# Fitting a nanobody to a bacterial epimerase family protein

The surface this nanobody covers centres on a helix near the target's C-terminus, with charged side chains lying beside nonpolar ones. Loops flank the helix, and neighbouring strands extend its nonpolar side into a hydrophobic patch. The target is a dTDP-4-dehydrorhamnose 3,5-epimerase family protein from the Terrabacteria group.

Target sequence: MRVHGAVARRLKVNRDASGILVEVLRADWPDVFDAEARPFAQTYYSITPAGLARDETVWHVHQLQEDRFAVANGDIVLALWDGRPESPTRGTLDLLPMGASMPDDHQHAVLIPRRVHHGFLVAGSRPATLMNFPTKLYNPRDEGRDAFAAVGACFHDGQPFTWTRVREMLAS

Starting nanobody (VHH, 115 residues): QVQLQESGGGLVQAGGSLRLSCAASGSVVSKYEMTWYRQAPGKQREWVATMRPSGKTNYASSVEGRFTLSRDNAKNTVYLQMNSLKPEDTAVYYCNLYRLLGDYWGQGTQVTVSS

This is the structural model for those sequences.
Amino acid sequence: MRVHGAVARRLKVNRDASGILVEVLRADWPDVFDAEARPFAQTYYSITPAGLARDETVWHVHQLQEDRFAVANGDIVLALWDGRPESPTRGTLDLLPMGASMPDDHQHAVLIPRRVHHGFLVAGSRPATLMNFPTKLYNPRDEGRDAFAAVGACFHDGQPFTWTRVREMLAS
Amino acid sequence: QVQLQESGGGLVQAGGSLRLSCAASGSVVSKYEMTWYRQAPGKQREWVATMRPSGKTNYASSVEGRFTLSRDNAKNTVYLQMNSLKPEDTAVYYCNLYRLLGDYWGQGTQVTVSS
Repeated sequence: MRVHGAVARRLKVNRDASGILVEVLRADWPDVFDAEARPFAQTYYSITPAGLARDETVWHVHQLQEDRFAVANGDIVLALWDGRPESPTRGTLDLLPMGASMPDDHQHAVLIPRRVHHGFLVAGSRPATLMNFPTKLYNPRDEGRDAFAAVGACFHDGQPFTWTRVREMLAS
Repeated sequence: QVQLQESGGGLVQAGGSLRLSCAASGSVVSKYEMTWYRQAPGKQREWVATMRPSGKTNYASSVEGRFTLSRDNAKNTVYLQMNSLKPEDTAVYYCNLYRLLGDYWGQGTQVTVSS
């Protein structure tokens, strides 16, 4: 990950005759967990249909919580935009393909820092099951949503961020 | 594994022209975003121009109107035609092939524009 403070921890996939087992968050992983600064607070999952994004024209952002994303089934492209004024990586777009069917066949747990804009696009033909392990309980006043146009996130060539261009990258 | 090789750099007087080439080791130039970057000594690497798989091109404002991207799919090569060169265009020019799972870089070609 190029975004400052973001972490893409590669997960170990344990295989046997009954399938797979993947540990997605452990208290002894200091890059993504700390009992005081980055505790367990809750976990949930979402299922997003193939071809769709969360969300098509809107970023998600939090002022107080950090997120820890993992994909349990299907595949996504995770997008992070760093618009933080003081960040050494301000103006950076990270695009991370993650999921069971991606090339390199690895899973990630991704720590998303506070005030980093984020979203994802489901890749491939299957729905994606995204797990999240936020560092705080649900707080509706910490659920920021900002339109792509208002944030001004852009690709490396200065063109406005769109999922349409990411879909083009996937078709390649 | 894709390999990229830039060529066509050199020394030119201000107002002159050069054509850079980026040859790829496979039939990839029409499948992926192909980008030129440049880096002058002591400066950060700067985006110059991108060609999308569709053939659509975008240019940095500092070079728009002077630089033109093109490609030859049969030769697996992308070209950067650089006209009306200025001393500020002096840099090592790098070709990039972007993939979501990791990109490829050439080794660079030096362009020097004398006043």

All structures and binding effects here are model predictions, so experiments might show something different. Numbering runs sequentially along each chain, without an antibody scheme, and residues belong to the binder unless marked as the target's.

At the start, CDR1 and CDR2 meet the helix charges, while CDR3 covers the hydrophobic patch. Each design mutates the best sequence so far, called the incumbent, and is compared with it.

## Design 1: R52W+P53N+L100I

Problem: In CDR2, Arg52 forms a salt bridge with target Glu168 and lies against target Arg165, while Pro53 touches the same glutamate. In CDR3, Leu100 rests on target Leu95, Pro97, Met169 and Leu170. True or false: R52W+P53N+L100I strengthens predicted binding.

Solution: False; predicted binding gets much weaker, and the starting design stays. No reliable bound structure emerges. Losing the salt bridge is a plausible cause, but the three mutations cannot be separated here.

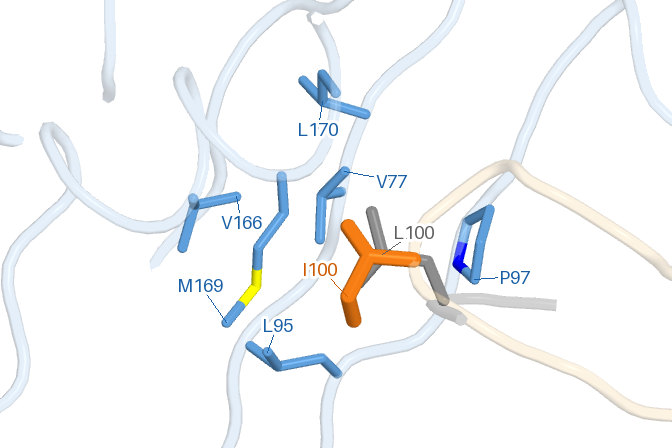
L100I near target Leu95, Pro97, Met169 and Leu170, with the old side chain gray, the new one orange and target residues blue. Here and below, any dashes link polar atoms that lie close in one sampled model; the text counts only contacts that most of the models share.

## Design 2: R52Y+L100V+L101M

Problem: Arg52 pairs with target Glu168, Leu100 covers the hydrophobic patch, and Leu101 touches target Pro97. Is R52Y+L100V+L101M neutral as far as predicted binding goes?

Solution: No, it is predicted to be strongly detrimental and is dropped. The binder cannot be placed with confidence. Tyrosine lacks arginine's charge and valine has less reach than leucine, and either could contribute.

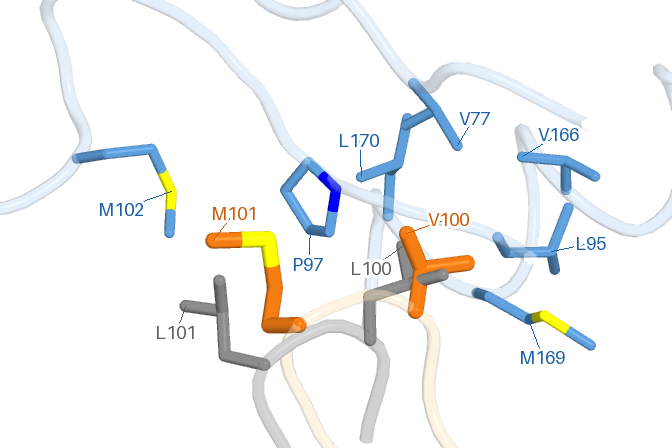
L100V and L101M beside target Leu95, Pro97, Met102 and Leu170.

## Design 3: P53R+Y98F+L101W

Problem: Pro53 touches target Glu168. In CDR3, Tyr98 leans on target Met169 and Leu101 on target Pro97. Good or bad for predicted binding: P53R+Y98F+L101W?

Solution: Good, and this becomes the incumbent. Arg53 hydrogen-bonds to the backbone of target Glu168 and Ala171 and also contacts target Ser172. Phe98 stays on target Met169, and Trp101 spans target Pro97 and Met102, although framework Trp47 loses contact with target His156. Arginine suits the exposed carbonyls at a helix end, and tryptophan offers more nonpolar surface. Both may help, but no mutation earns the credit alone.

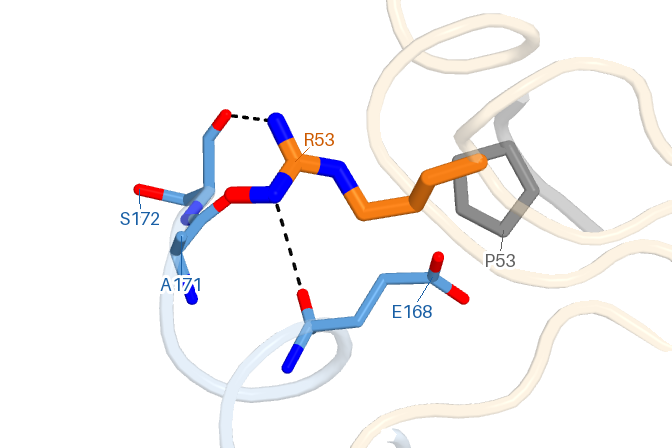
P53R with target Glu168, Ala171 and Ser172.

## Design 4: E33D+L100F

Problem: Glu33 in CDR1 forms a salt bridge with target Arg165, near the like charge of target Glu168. Leu100's contacts in the patch now include target Val77. Does E33D+L100F leave predicted binding better or worse than the incumbent's?

Solution: Far worse, so neither mutation is kept. With no dependable pose, the reasons are inferences: aspartate may be too short for the salt bridge, and phenylalanine too bulky for the patch.

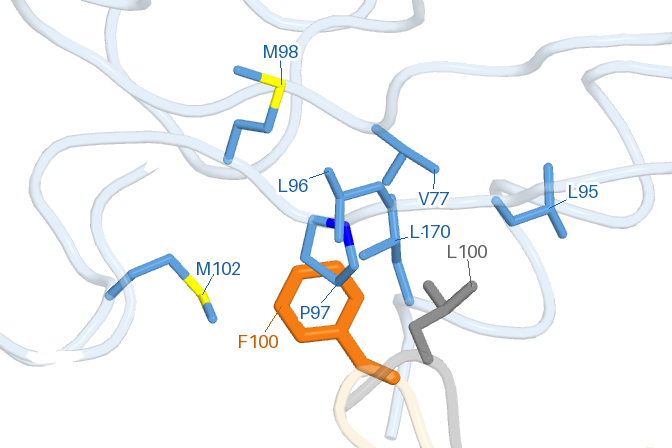
L100F laid onto the earlier design's pose, among target Val77, Leu95, Pro97 and Leu170.

## Design 5: T50Y+L100M

Problem: Thr50 in CDR2 grazes target His156, Asp157 and Arg165, while Leu100 sits in the patch. Is the T50Y+L100M variant predicted to bind more tightly than the incumbent?

Solution: No; predicted binding is much weaker, and the incumbent stands. The modelled complex is uncertain. Tyrosine may crowd the target loop beside position 50, and flexible methionine may fit less snugly than branched leucine.

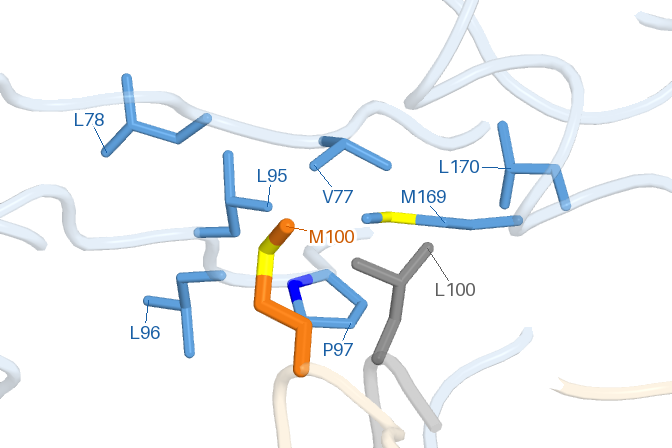
L100M overlaid on the earlier pose, with target Val77, Leu95, Pro97, Met169 and Leu170.

## Design 6: T35V+R52K

Problem: Thr35 in CDR1 brushes target His156, and Arg52 lies against target Arg165 and Glu168. True or false: T35V+R52K strengthens predicted binding.

Solution: False; predicted binding falls sharply, and both mutations are discarded. No trustworthy pose remains. Valine removes a hydroxyl and lysine replaces a broad guanidinium group with a small amine, so either loss might matter.

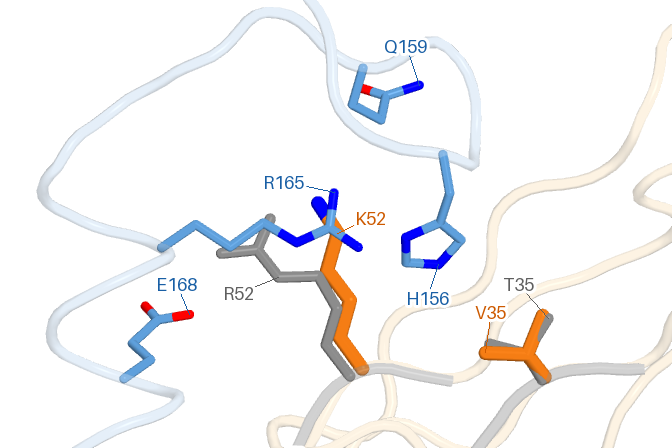
R52K and T35V with target His156, Gln159, Arg165 and Glu168.

## Design 7: R53G+L100A

Problem: Arg53 hydrogen-bonds to the target backbone at the helix end, and Leu100 spans the patch from strands to helix. Is R53G+L100A neutral for predicted binding?

Solution: No, it is highly detrimental in the prediction and is not kept. The binder's placement becomes unclear. Both mutations strip away contacting atoms, probably weakening the polar and nonpolar parts of the interface together.

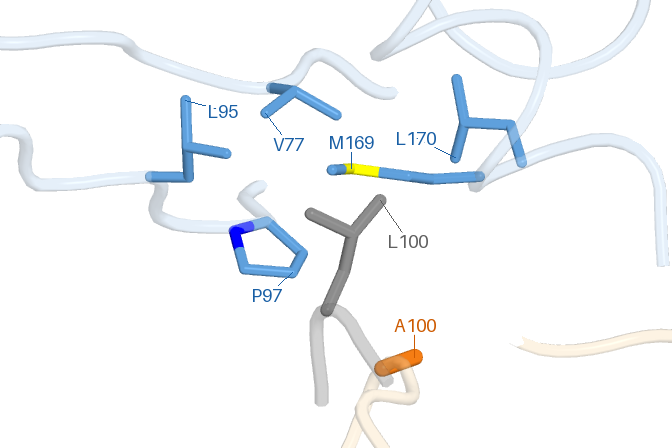
L100A on the earlier pose, facing target Val77, Leu95, Pro97, Met169 and Leu170.

## Design 8: T50P+R53I+F98Y

Problem: Thr50 lightly touches target His156, Asp157 and Arg165, Arg53 holds the helix end, and Phe98 rests on target Met169. Good or bad for predicted binding: T50P+R53I+F98Y?

Solution: Very bad, leaving the incumbent in place. There is no credible pose. Proline may distort the binder's strand, and isoleucine cannot make arginine's side-chain hydrogen bonds. Tyr98, present at the start, seems a less likely cause.

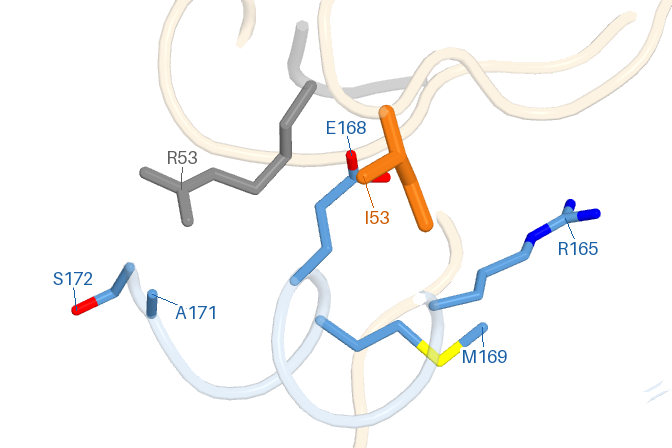
R53I laid onto the earlier pose, near target Glu168, Ala171 and Ser172.

## Design 9: R52K

Problem: Arg52 forms its salt bridge with target Glu168 while lying close to the like charge of target Arg165. Does R52K alone leave predicted binding better or worse than the incumbent's?

Solution: Far worse, so Arg52 stays. This one mutation is enough to lose a well-defined pose, and it could account for design 6 too. Positive charge alone appears insufficient. Arginine's flat guanidinium can probably pair with the glutamate while stacking against the target arginine, which lysine cannot imitate.

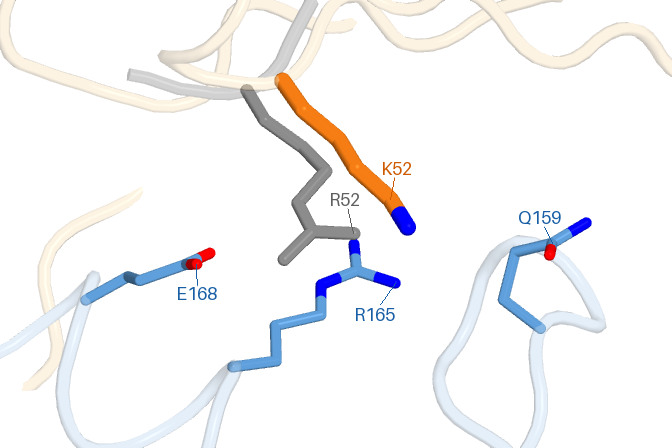
R52K beside target Gln159, Arg165 and Glu168.

## Design 10: R52S+R53M+F98D

Problem: Arg52 and Arg53 both engage target Glu168, and Phe98 covers target Met169. Is the R52S+R53M+F98D variant expected to bind more tightly than the incumbent?

Solution: No; expected binding is far weaker, and the design is dropped. Its contacts cannot be assigned reliably. Removing both arginines and placing a carboxylate against a nonpolar methionine are all plausible costs.

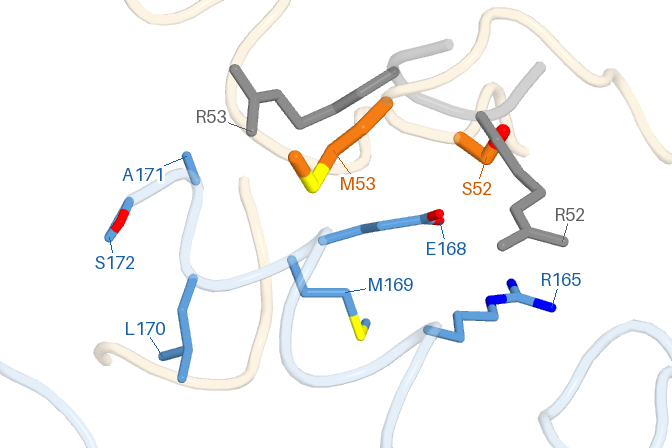
R53M and R52S with target Arg165, Glu168, Ala171 and Ser172.

## Design 11: R52F+F98S

Problem: Arg52 contacts target Arg165 and Glu168, while Phe98 meets target Met169 on the same helix. True or false: R52F+F98S strengthens predicted binding.

Solution: False; predicted binding weakens greatly, and the incumbent remains. No convincing complex forms in the model. Phenylalanine is flat but uncharged, which fits the idea that position 52 needs both shape and charge. Serine may also leave target Met169 uncovered.

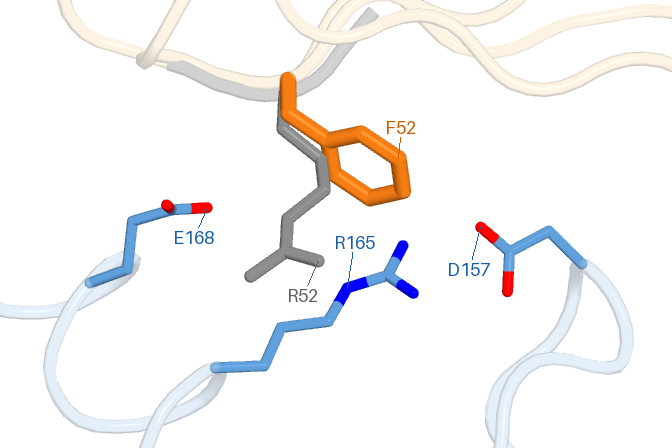
R52F overlaid on the earlier pose, with target Asp157, Arg165 and Glu168.

## Design 12: R53P+N58V+F98L

Problem: Arg53 holds the helix end, and Phe98 touches target Met169. Asn58 in CDR2 hydrogen-bonds to target Asp157 and rests against target Gln159. Is R53P+N58V+F98L neutral for predicted binding?

Solution: No, it is predicted to be very detrimental and is set aside. The pose is unresolved. Restoring proline gives up Arg53's hydrogen bonds, but the starting design docks with Pro53, so the lost amide or aromatic ring probably contributes.

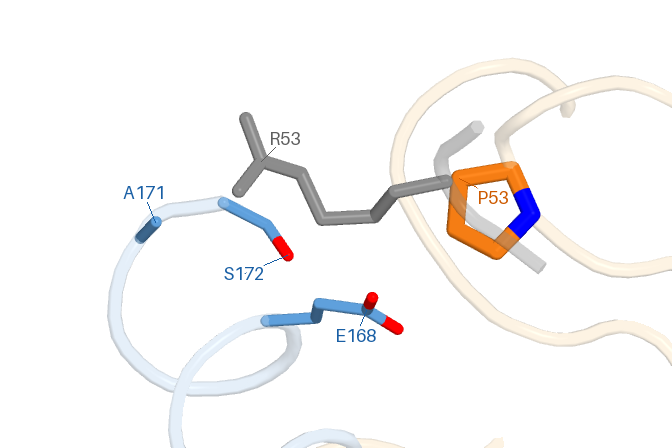
R53P near target Glu168, Ala171 and Ser172.

## Design 13: K56T

Problem: Lys56 in CDR2 makes no consistent contact with the target. Good or bad for predicted binding: K56T?

Solution: Good, and K56T joins the incumbent. Thr56 makes no consistent contact either, so the contacts do not explain the gain. An indirect effect on the loop's shape or charge is possible.

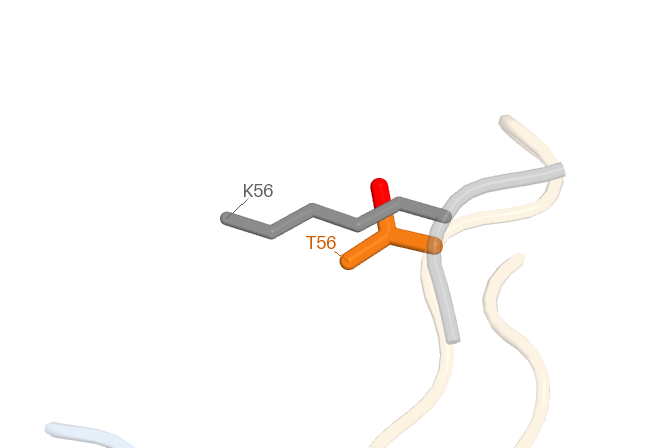
K56T, with no target residue close enough to be drawn.

## Design 14: V28I+L100I

Problem: Val28 in CDR1 has no lasting target contact, while Leu100 touches target Val77, Leu95, Pro97, Met169 and Leu170. Does V28I+L100I leave predicted binding better or worse than the incumbent's?

Solution: Better, and both mutations are carried forward. Ile28 also has no lasting contact, and Ile100 keeps leucine's partners. Arg53 gains a hydrogen bond to the backbone of target Ser172, while Lys31 and Tyr32 lose their contacts with that serine. A subtle change in fit may be responsible, though neither mutation is isolated. L100I now looks an unlikely main cause of the loss in design 1.

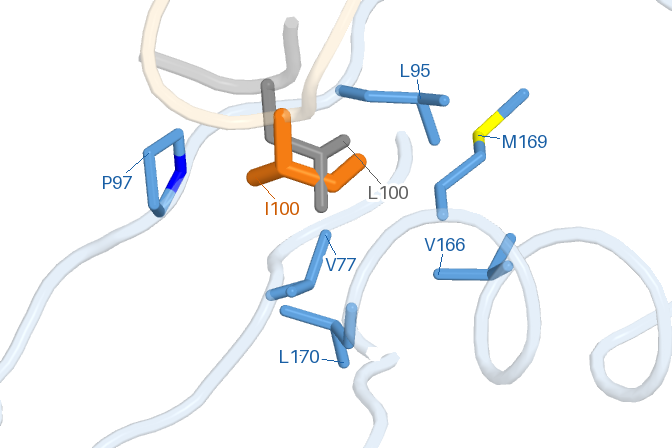
L100I among target Val77, Leu95, Pro97, Met169 and Leu170.

## Design 15: R53V+I100L

Problem: Arg53 now hydrogen-bonds to the backbone of target Glu168, Ala171 and Ser172, and Ile100 occupies the patch. Is the R53V+I100L variant predicted to bind more tightly than the incumbent?

Solution: No; predicted binding is much weaker, and neither mutation is kept. Val53 only grazes target Glu168, Leu100 retains the patch contacts, and Lys31 comes to touch target Ser172. Since earlier incumbents carry Leu100, the lost Arg53 hydrogen bonds are the likelier cause.

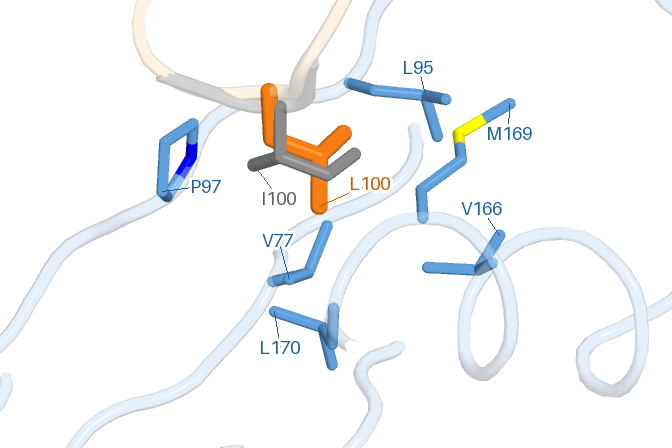
I100L among target Val77, Leu95, Pro97, Met169 and Leu170.

## Design 16: Y32N+R53V+N58S

Problem: Tyr32 in CDR1 now lacks a regular target contact, Arg53 holds the helix end, and Asn58 rests against target Gln159. True or false: Y32N+R53V+N58S strengthens predicted binding.

Solution: False; predicted binding is far weaker, and the incumbent holds. Asn32 brushes target Ser172, Val53 touches target Glu168, and Ser58 hydrogen-bonds to target Asp157. Lys31 also regains its backbone hydrogen bond to target Ser172. These contacts apparently cannot make up for losing Arg53, though the other mutations may carry costs too.

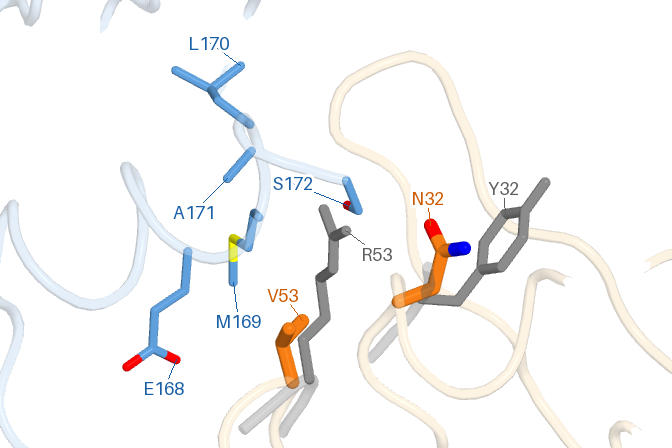
R53V and Y32N with target Glu168, Met169, Ala171 and Ser172.

## Design 17: S54P

Problem: Ser54 in CDR2 makes only glancing contact with target Glu168. Is S54P neutral as far as predicted binding goes?

Solution: No, it is predicted to be detrimental, though less severely than the earlier losses, and Ser54 stays. Pro54 sits more fully against target Glu168, so lost contact does not explain the result. Proline may instead strain the loop that positions Arg52 and Arg53.

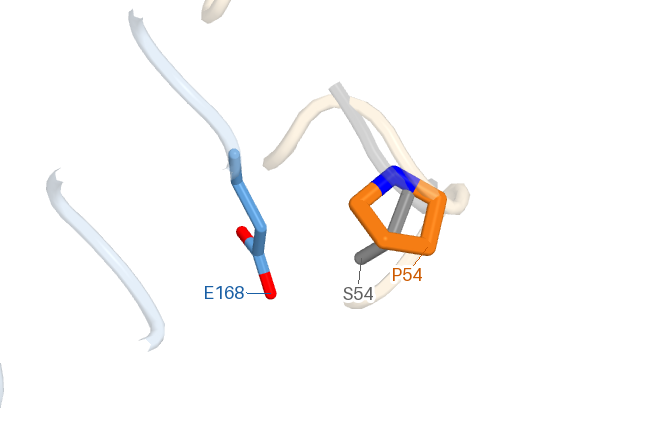
S54P beside target Glu168.

## Design 18: E33D+T50Q

Problem: Glu33 pairs with target Arg165 and touches target Met169, while Thr50 hydrogen-bonds to target His156. Good or bad for predicted binding: E33D+T50Q?

Solution: Very bad, and the incumbent is unchanged. No reliable pose is found. As in design 4, aspartate may fall short of its partner, and glutamine may be too long to reproduce threonine's hydrogen bond. Neither mutation is tested alone.

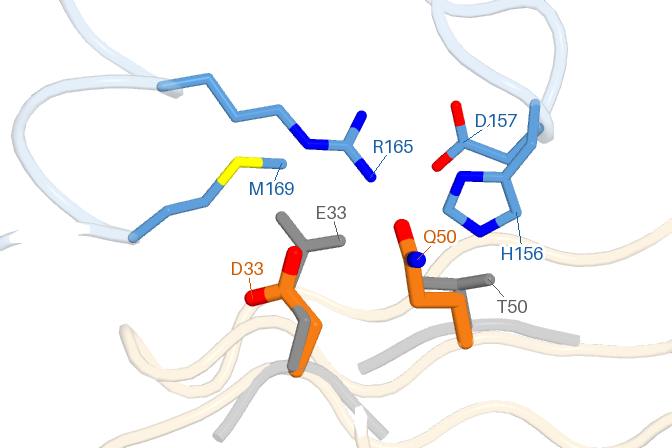
E33D and T50Q laid onto the earlier pose, with target His156, Asp157, Arg165 and Met169.

## The final design: V28I+P53R+K56T+Y98F+L100I+L101W

Design 14 is the overall best, combining its own mutations with those of designs 3 and 13. Its predicted binding is far better than the starting design's, and its interface is modelled with confidence.

Final sequence: QVQLQESGGGLVQAGGSLRLSCAASGSIVSKYEMTWYRQAPGKQREWVATMRRSGTTNYASSVEGRFTLSRDNAKNTVYLQMNSLKPEDTAVYYCNLFRIWGDYWGQGTQVTVSS

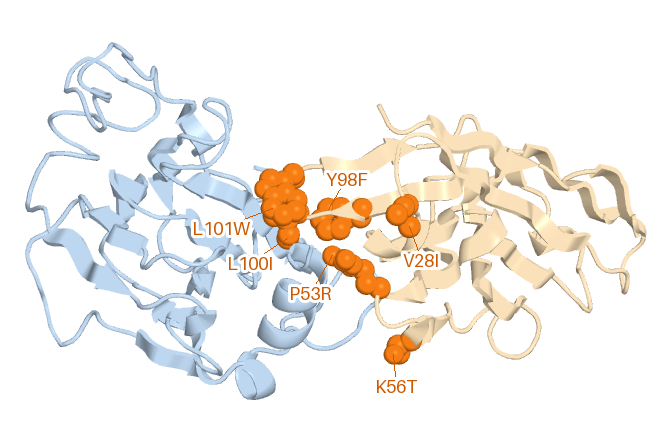
The whole final complex, with the target pale blue, the binder pale orange and the side chains that differ from the start as orange spheres.

## What this target wants from a binder

At the helix, the predictions favor complementary charges with a particular reach and shape: Glu33 opposite target Arg165, Arg52 opposite target Glu168, and Arg53 donating hydrogen bonds to the backbone where the helix ends. The evidence is clearest for Arg52, which even lysine cannot replace.

At the hydrophobic patch, they favor a medium-sized branched side chain, isoleucine or leucine, at position 100. The best design flanks it with aromatic rings: Phe98 on target Met169, and Trp101 on target Pro97, His106 and Leu170. Along the loop before the helix, the small hydroxyl side chains of Thr35 and Thr50 hydrogen-bond to target His156, while Trp47 meets target Asp157 and Asn58 meets target Gln159. Threonine is also favored over lysine at position 56, for no clear structural reason.

The predictions argue directly against lysine at 52 and proline at 54. Less certainly, because these mutations come in combinations, they favor avoiding a shorter acid at 33, large residues or proline at 50, nonpolar replacements for Arg53, nonaromatic residues at 98, and smaller, bulkier or unbranched side chains at 100.